Refining a minibinder against lactoylglutathione lyase

The target is lactoylglutathione lyase from Osteoglossocephalai.

Target sequence: MADRGLTDEAAAAACSEGHALTKDYMMQQTMLRVKDPAQSLSFYTRVLGMTLLQKLDFPSMRFTLYFLGYEDKSDIPADIKERTAWTFSRRGTLELTHNWGSELDETLSYHNGNLPPQGFGHIGIAVPDFSAACKVLEEEGATFVVDRGPGVEGGPVFIQDPDGYWIEIFNPSNMAASLLTP

Starting binder sequence: GLEEKLEALFNYYVEKLEKQGHTPEEIKILMQPLYFPKLIYYANKAGYTAEEIEELIEYFEAKLN

Co-folded model of the target and the binder:
């Protein structure tokens, strides 16, 4: 049985300097498969306040992609080619993939990775006011993995989208107190 | 006190997860992200030392076994 993880020194030594070309890279998207895109779009736009940036249909392959992000609707280009370049230039977008017909398959359920076999865990949404965010989530009927409990003021908490994927809700200013000992 | 509040919250989360149908092995996995950051948060706010917080962590981890 392993006694501990890497020391701080070993972790730093495992990191290498990347090629100079990579200094301008960005993390552009995370993709999730969704069973019913109407439910997912409603959740991410209404409950979490994201904007639908682009919808791309691929009829020959029978799927649709939806890109969501925290962007102003007025910034979305009307021209499809400009919008595509613009959408893929946004940081931190969520890509929802709908394989057509999944919404009609009563046996289909996507695995969220939080129980064995473990894998992908969750996405995180930083909020400026944790208690206010939790109040809105409760009022909008969001599903909590476990609610924050009576009298709990600090986070994080985890909610689930319509497919059961976990979303961590947290205020960045509270995380040192939640994760570090003095 | 704080330790009684932490015990109550622990039992609340375990009970909710049991009602959702989770096994003891699953609850052990799920409680890591769900419970322990809150334990650390409130212990920090109450002025606990690192050693005291580690003792609390060990205590509650043992309850999951």
């Amino acid at each position: 049985m392993a006694d501990r993880g890497l020391t701080d020194e070993a972790a730093a030594a495992a990191c290498s300097e990347g090629h100079a070309l990579t200094k301008d890279y960005m993390m552009q998207q995370t993709m999730l498969r969704v069973k019913d895109p109407a439910q997912s779009l409603s959740f991410y736009t209404r409950v979490l306040g994201m904007t639908l940036l682009q919808k791309l249909d691929f009829p020959s392959m029978r799927f649709t992609l939806y890109f969501l992000g925290y962007e102003d609707k007025s910034d979305i280009p009307a021209d499809i080619k400009e919008r595509t370049a613009w959408t893929f230039s946004r940081r931190g977008t969520l890509e929802l993939t709908h394989n057509w017909g999944s919404e009609l398959d009563e046996t289909l359920s996507y695995h969220n990775g939080n129980l064995p076999p473990q894998g992908f865990g969750h996405i995180g949404i930083a909020v400026p006011d944790f208690s206010a965010a939790c109040k809105v989530l409760e009022e909008e009927g969001a599903t909590f993995v476990v609610d924050r409990g009576p009298g709990v003021e600090g986070g994080p908490v985890f909610i689930q989208d319509p497919d059961g994927y976990w979303i961590e809700i947290f205020n960045p200013s509270n995380m040192a107190a939640s994760l570090l000992t003095p | 006190g704080l330790e009684e509040k932490l015990e109550a919250l622990f039992n609340y989360y375990v009970e909710k997860l049991e009602k959702q149908g989770h096994t003891p092995e699953e609850i052990k996995i799920l409680m890591q992200p769900l419970y322990f950051p809150k334990l650390i948060y409130y212990a920090n706010k109450a002025g606990y030392t690192a050693e005291e917080i580690e003792e609390l962590i060990e205590y509650f981890e043992a309850k999951l076994n």

All structures and effects on binding described here are computed predictions, and none has been tested by experiment.

The first mutant, Y12T+L34Y, ranks far lower than the starting design. Binder Y12, in helix 1, hydrogen bonds to target D147 and lies against G149 and P150, while binder L34, in helix 2, meets the target's hydrophobic V145, F158 and W166. The mutant cannot be placed reliably on the target. Threonine may be too short, or tyrosine too bulky and polar, but their effects cannot be separated. The starting design remains the current lead.

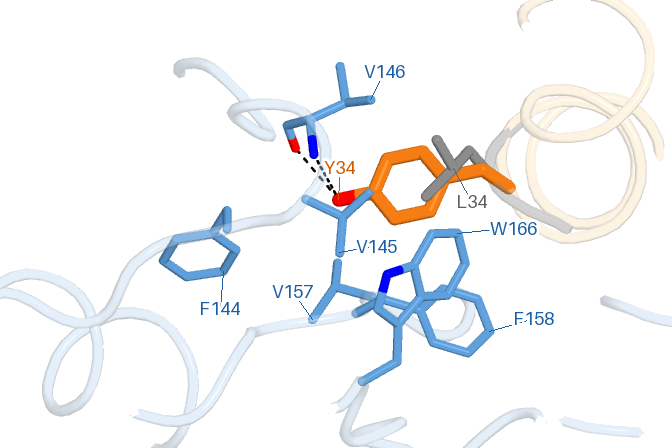
L34Y near target V145, F158 and W166, with the old side chain in gray, the new one in orange and target residues in blue. Dashes in these pictures mark polar contacts in a single prediction; the discussion ignores those that don't recur across predictions.

N44L is expected to hurt binding. From helix 2, the binder's asparagine hydrogen bonds to the backbone of target A177 and L180. Leucine is similar in size, but its side chain cannot form such bonds. That is a plausible cause, although the mutant's model is too uncertain to show its contacts.

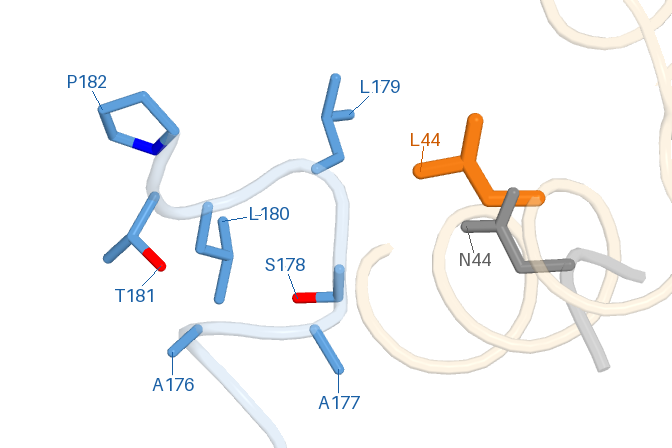
N44L beside target A177, L180 and their neighbors.

With Y12K, predicted affinity decreases sharply, and no dependable binding arrangement emerges. A flexible, charged chain is probably a poor substitute for a flat ring resting on target G149 and P150, even with the acidic D147 nearby. Replacing binder Y12 can thus be very costly by itself, which leaves the role of L34Y in the first mutant unresolved.

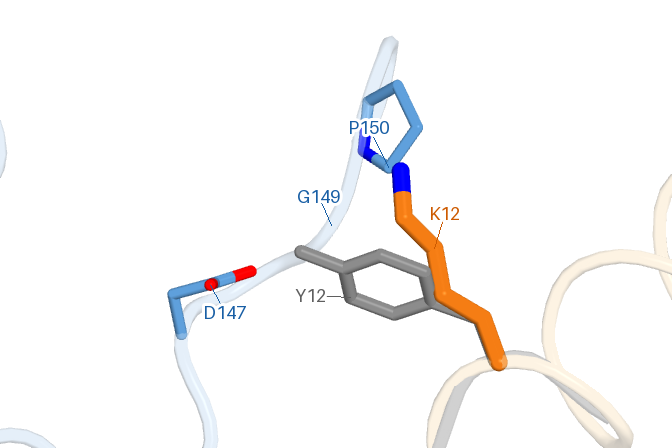
Y12K laid onto the earlier design's pose, with target D147, G149 and P150.

Q20M ranks about level with the current lead and is set aside. The glutamine in binder helix 1 hydrogen bonds to the backbone of target V145, a residue that methionine only grazes. Elsewhere, binder Y42 gains a bond to the backbone of target G151. Either the glutamine's bond contributes little or the new one offsets its loss.

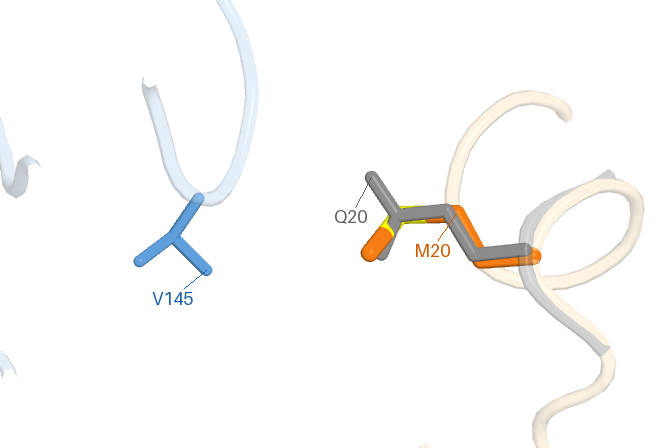
Q20M next to target V145.

I40R comes out ahead in the prediction. Isoleucine, in binder helix 2, touches target S178, whereas arginine lies against both S178 and L179. Binder N44 also settles against target A177. No salt bridge appears, so the benefit may come from a longer side chain covering more of this target helix. The mutant becomes the current lead.

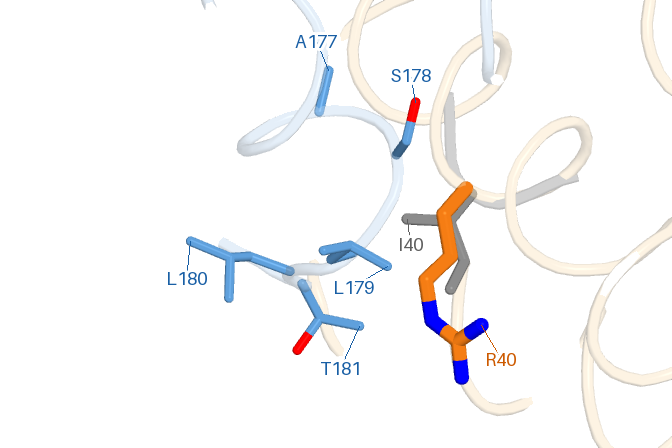
I40R alongside target S178, L179 and adjacent residues.

F36S leaves predicted affinity essentially unchanged and is not kept. Phenylalanine and serine at this helix 2 position both make only glancing contact with target S178, suggesting that the large ring does little for the interface.

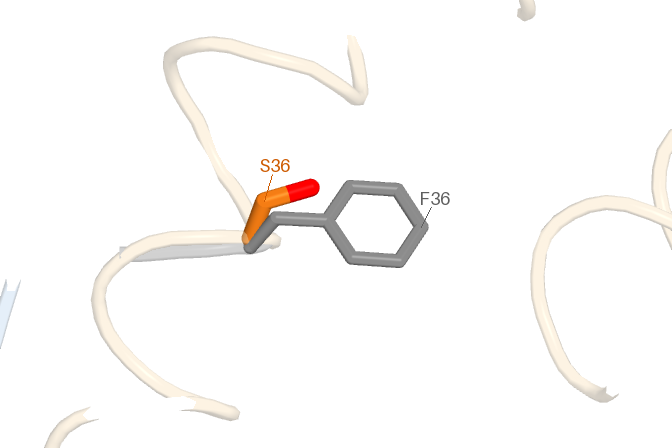
F36S, with no target residue close enough to be drawn.

K38Q is superior by the score. Both side chains reach from binder helix 2 to hydrogen bond with the backbone of target P156, but in this model the packing shifts from target V152 to G155. Helix 1 adjusts as well: binder L9 gains contact with target G149, binder Y12 loses its bond and packing with target D147, and binder Y13 loses its bond to the backbone of target R148. A neutral amide may suit this glycine-rich loop because it keeps the P156 bond without bringing a charge into the interface. K38Q joins I40R in the current lead.

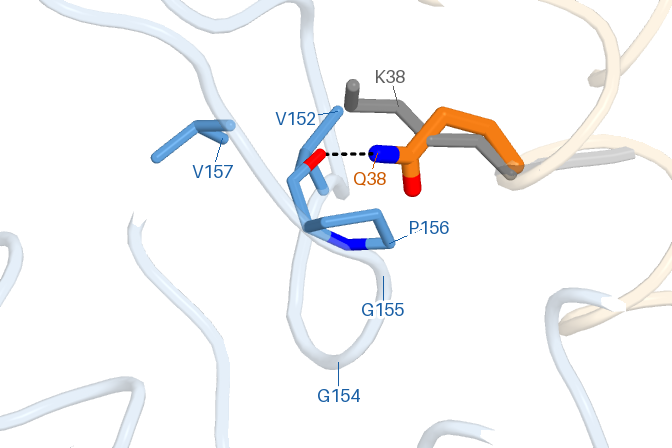
K38Q among target V152, G155 and P156.

With K16A, predicted affinity increases, and the change is carried forward. The lysine in binder helix 1 rests against target V146, which alanine scarcely reaches. The contacts do not explain the gain, though removing a flexible, charged group from beside a hydrophobic residue could be favorable.

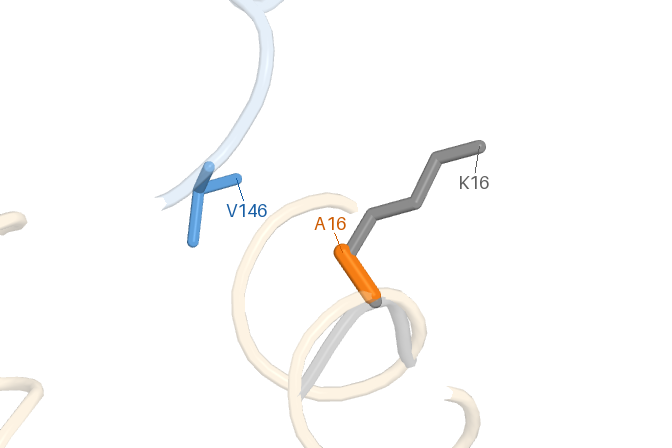
K16A opposite target V146.

Q32P+P33Q comes out about even in the prediction and is not adopted. Both positions lie in binder helix 2, and position 32 has no consistent target contact before or after. Binder P33 touches target F158 and W166, while glutamine there retains only F158. Binder L30 gains contact with target N114, and binder Q38 loses contact with target G155, so small gains and losses may cancel.

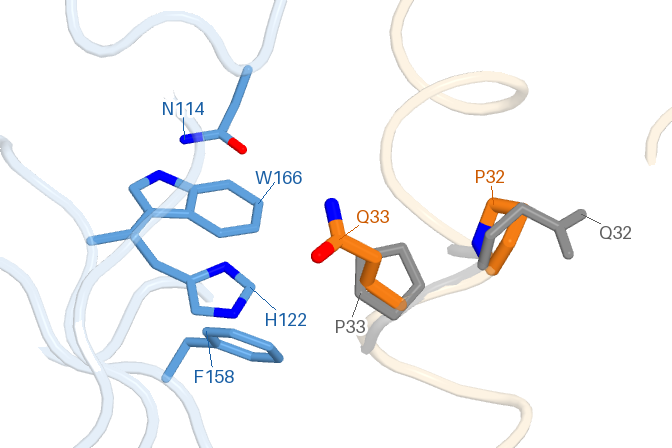
Q32P+P33Q with target N114, H122, F158 and W166.

L30Q ranks lower than the current lead. Leucine, in binder helix 2, nestles against target L115 and W166. Glutamine keeps both contacts and adds a hydrogen bond to the backbone of target N114, while binder A16 and I29 gain contact with target V146 and Q118, respectively. Added contacts need not improve a design: the cost of stripping water from an amide in this hydrophobic spot probably outweighs them.

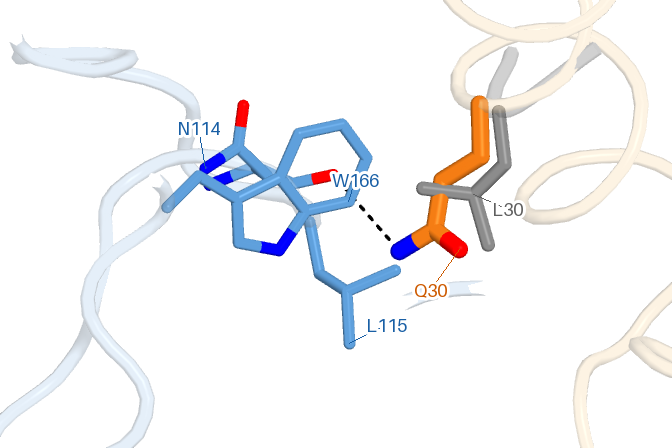
L30Q beside target N114, L115 and W166.

L9I+N44E comes out behind in the prediction. In binder helix 1, the change at position 9 trades contact with target G149 and V152 for P150. Glutamate at binder position 44 still touches target A177 but loses the backbone bonds to A177 and L180. Binder Y42 also gains packing with target G151, and binder Q38 loses it with target G155. Neither change is isolated, but glutamate, like the earlier leucine, lacks asparagine's ability to donate side-chain hydrogen bonds, which could account for both results.

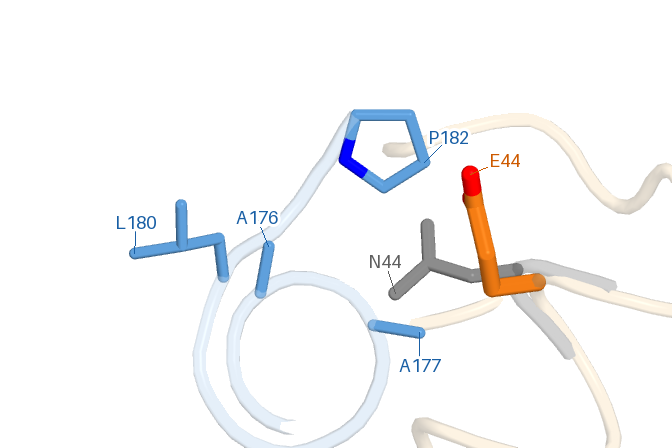
N44E near target A176, A177, L180 and P182.

E26K+L30D is far inferior by the score. In the current lead, both helix 2 residues touch target L115, and binder L30 also meets target W166. The mutant has no trustworthy placement. A charged aspartate on this hydrophobic patch is a likely culprit, consistent with L30Q, although the charge reversal at position 26 may contribute.

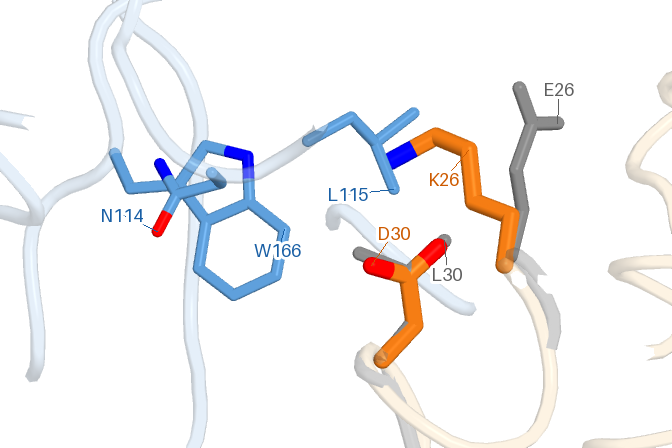
E26K+L30D laid onto the earlier design's pose, with target N114, L115 and W166.

H22K+Y42K is expected to help binding. In the loop after binder helix 1, histidine only brushes target L115, whereas lysine lies against it, perhaps using the hydrocarbon part of its chain. In helix 2, binder Y42 hydrogen bonds to the backbone of target G151 and E153, and lysine keeps only the G151 bond. The added packing is a possible explanation, but neither change is tested alone. Both enter the current lead.

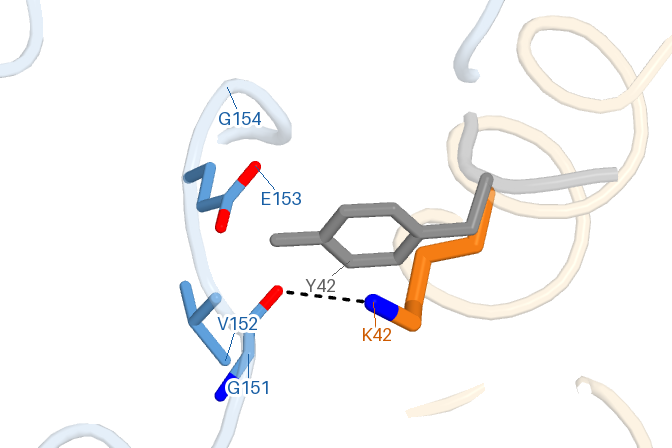
Y42K beside target G151, V152, E153 and G154.

L9M makes no appreciable difference to predicted affinity, so leucine stays. Methionine gives up the packing with target G149 and V152 and only skims P150 and V152. Meanwhile, the hydrogen bond that binder Y12 now makes to the backbone of target R148 moves to that of D147. Position 9 appears to tolerate a looser fit.

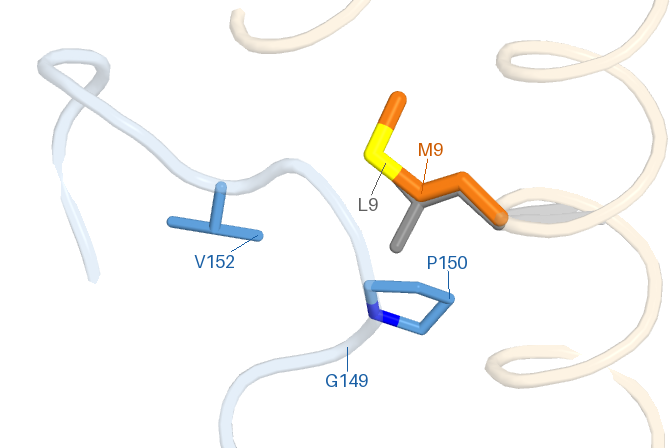
L9M near target G149, P150 and V152.

E26Q is roughly equivalent by the score and is left out. Glutamate and glutamine both rest against target L115, which suggests that this contact does not depend on the binder's negative charge.

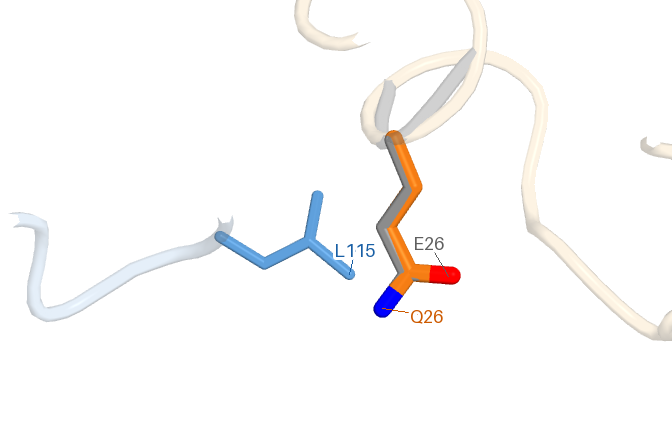
E26Q next to target L115.

For E54Q, the prediction is about the same as for the current lead, which is retained. The glutamate in binder helix 3 hardly reaches target T181, and glutamine makes no lasting contact. The position is probably too peripheral for so mild a change to matter.

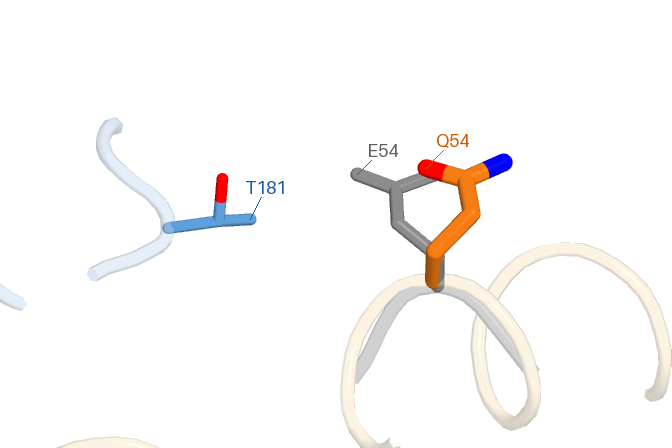
E54Q with target T181.

With Q38F, predicted affinity decreases. In the current lead, binder Q38 fits against target V152 and G155 and bonds to the backbone of P156. Phenylalanine touches target G151 and V152 but cannot make that bond. Binder Y12 also loses its bond to target R148, and binder Y41 its contact with target G155, while a new salt bridge between binder K42 and target E153 fails to compensate. Taken with K38Q, this suggests a preference for a neutral hydrogen bond donor at position 38.

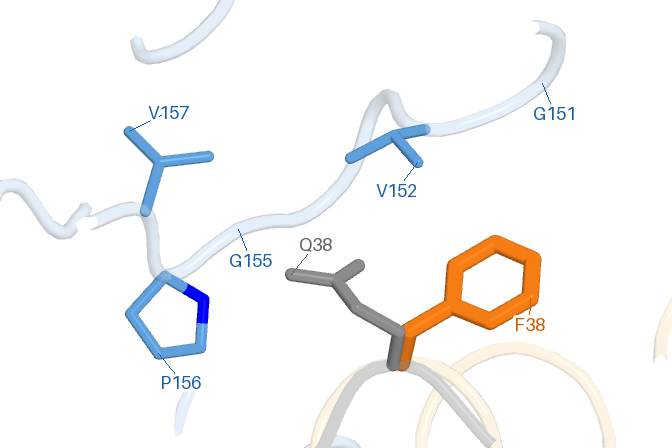
Q38F among target G151, V152, G155 and P156.

The best design overall is K16A+H22K+K38Q+I40R+Y42K. It ranks far higher than the starting design, and its interface is predicted with confidence.

Final binder sequence: GLEEKLEALFNYYVEALEKQGKTPEEIKILMQPLYFPQLRYKANKAGYTAEEIEELIEYFEAKLN

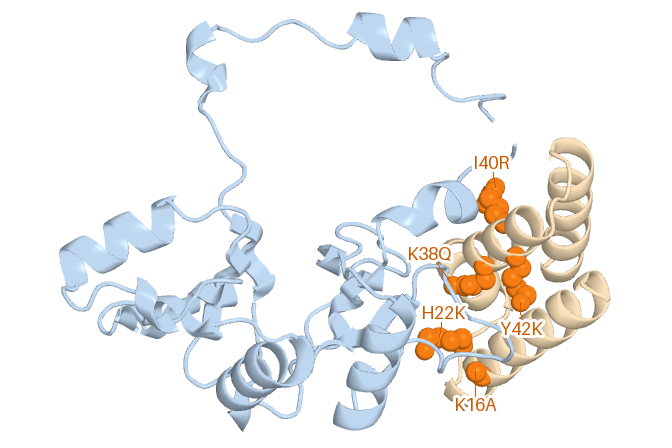
The whole final complex, with the target in pale blue, the binder in pale orange and the side chains that differ from the start as orange spheres.

The predictions favor a binder whose helix 2 presents nonpolar side chains, L30, P33 and L34, to the target surface formed by L115, V145, F158 and W166. In helix 1, they favor an aromatic Y12 against target R148, G149 and P150, with binder Y13 and L17 covering target V146 and alanine preferred to lysine at position 16. Binder P37, Y41, A50 and I53 extend the modeled interface along the target's C-terminal residues, although no mutant tests them.

Where the target offers backbone groups, the predictions favor neutral amides: binder Q38 for target P156, and binder N44 for target A177 and L180. Long, basic side chains suit binder position 40, against target S178 and L179, and positions 22 and 42 when introduced together. The single changes tried at binder positions 9, 20, 26, 36 and 54 make little predicted difference. The changes to avoid are those that remove the ring at position 12, put a polar or charged group at position 30, or sacrifice the hydrogen bonds from positions 38 and 44 to the target's backbone.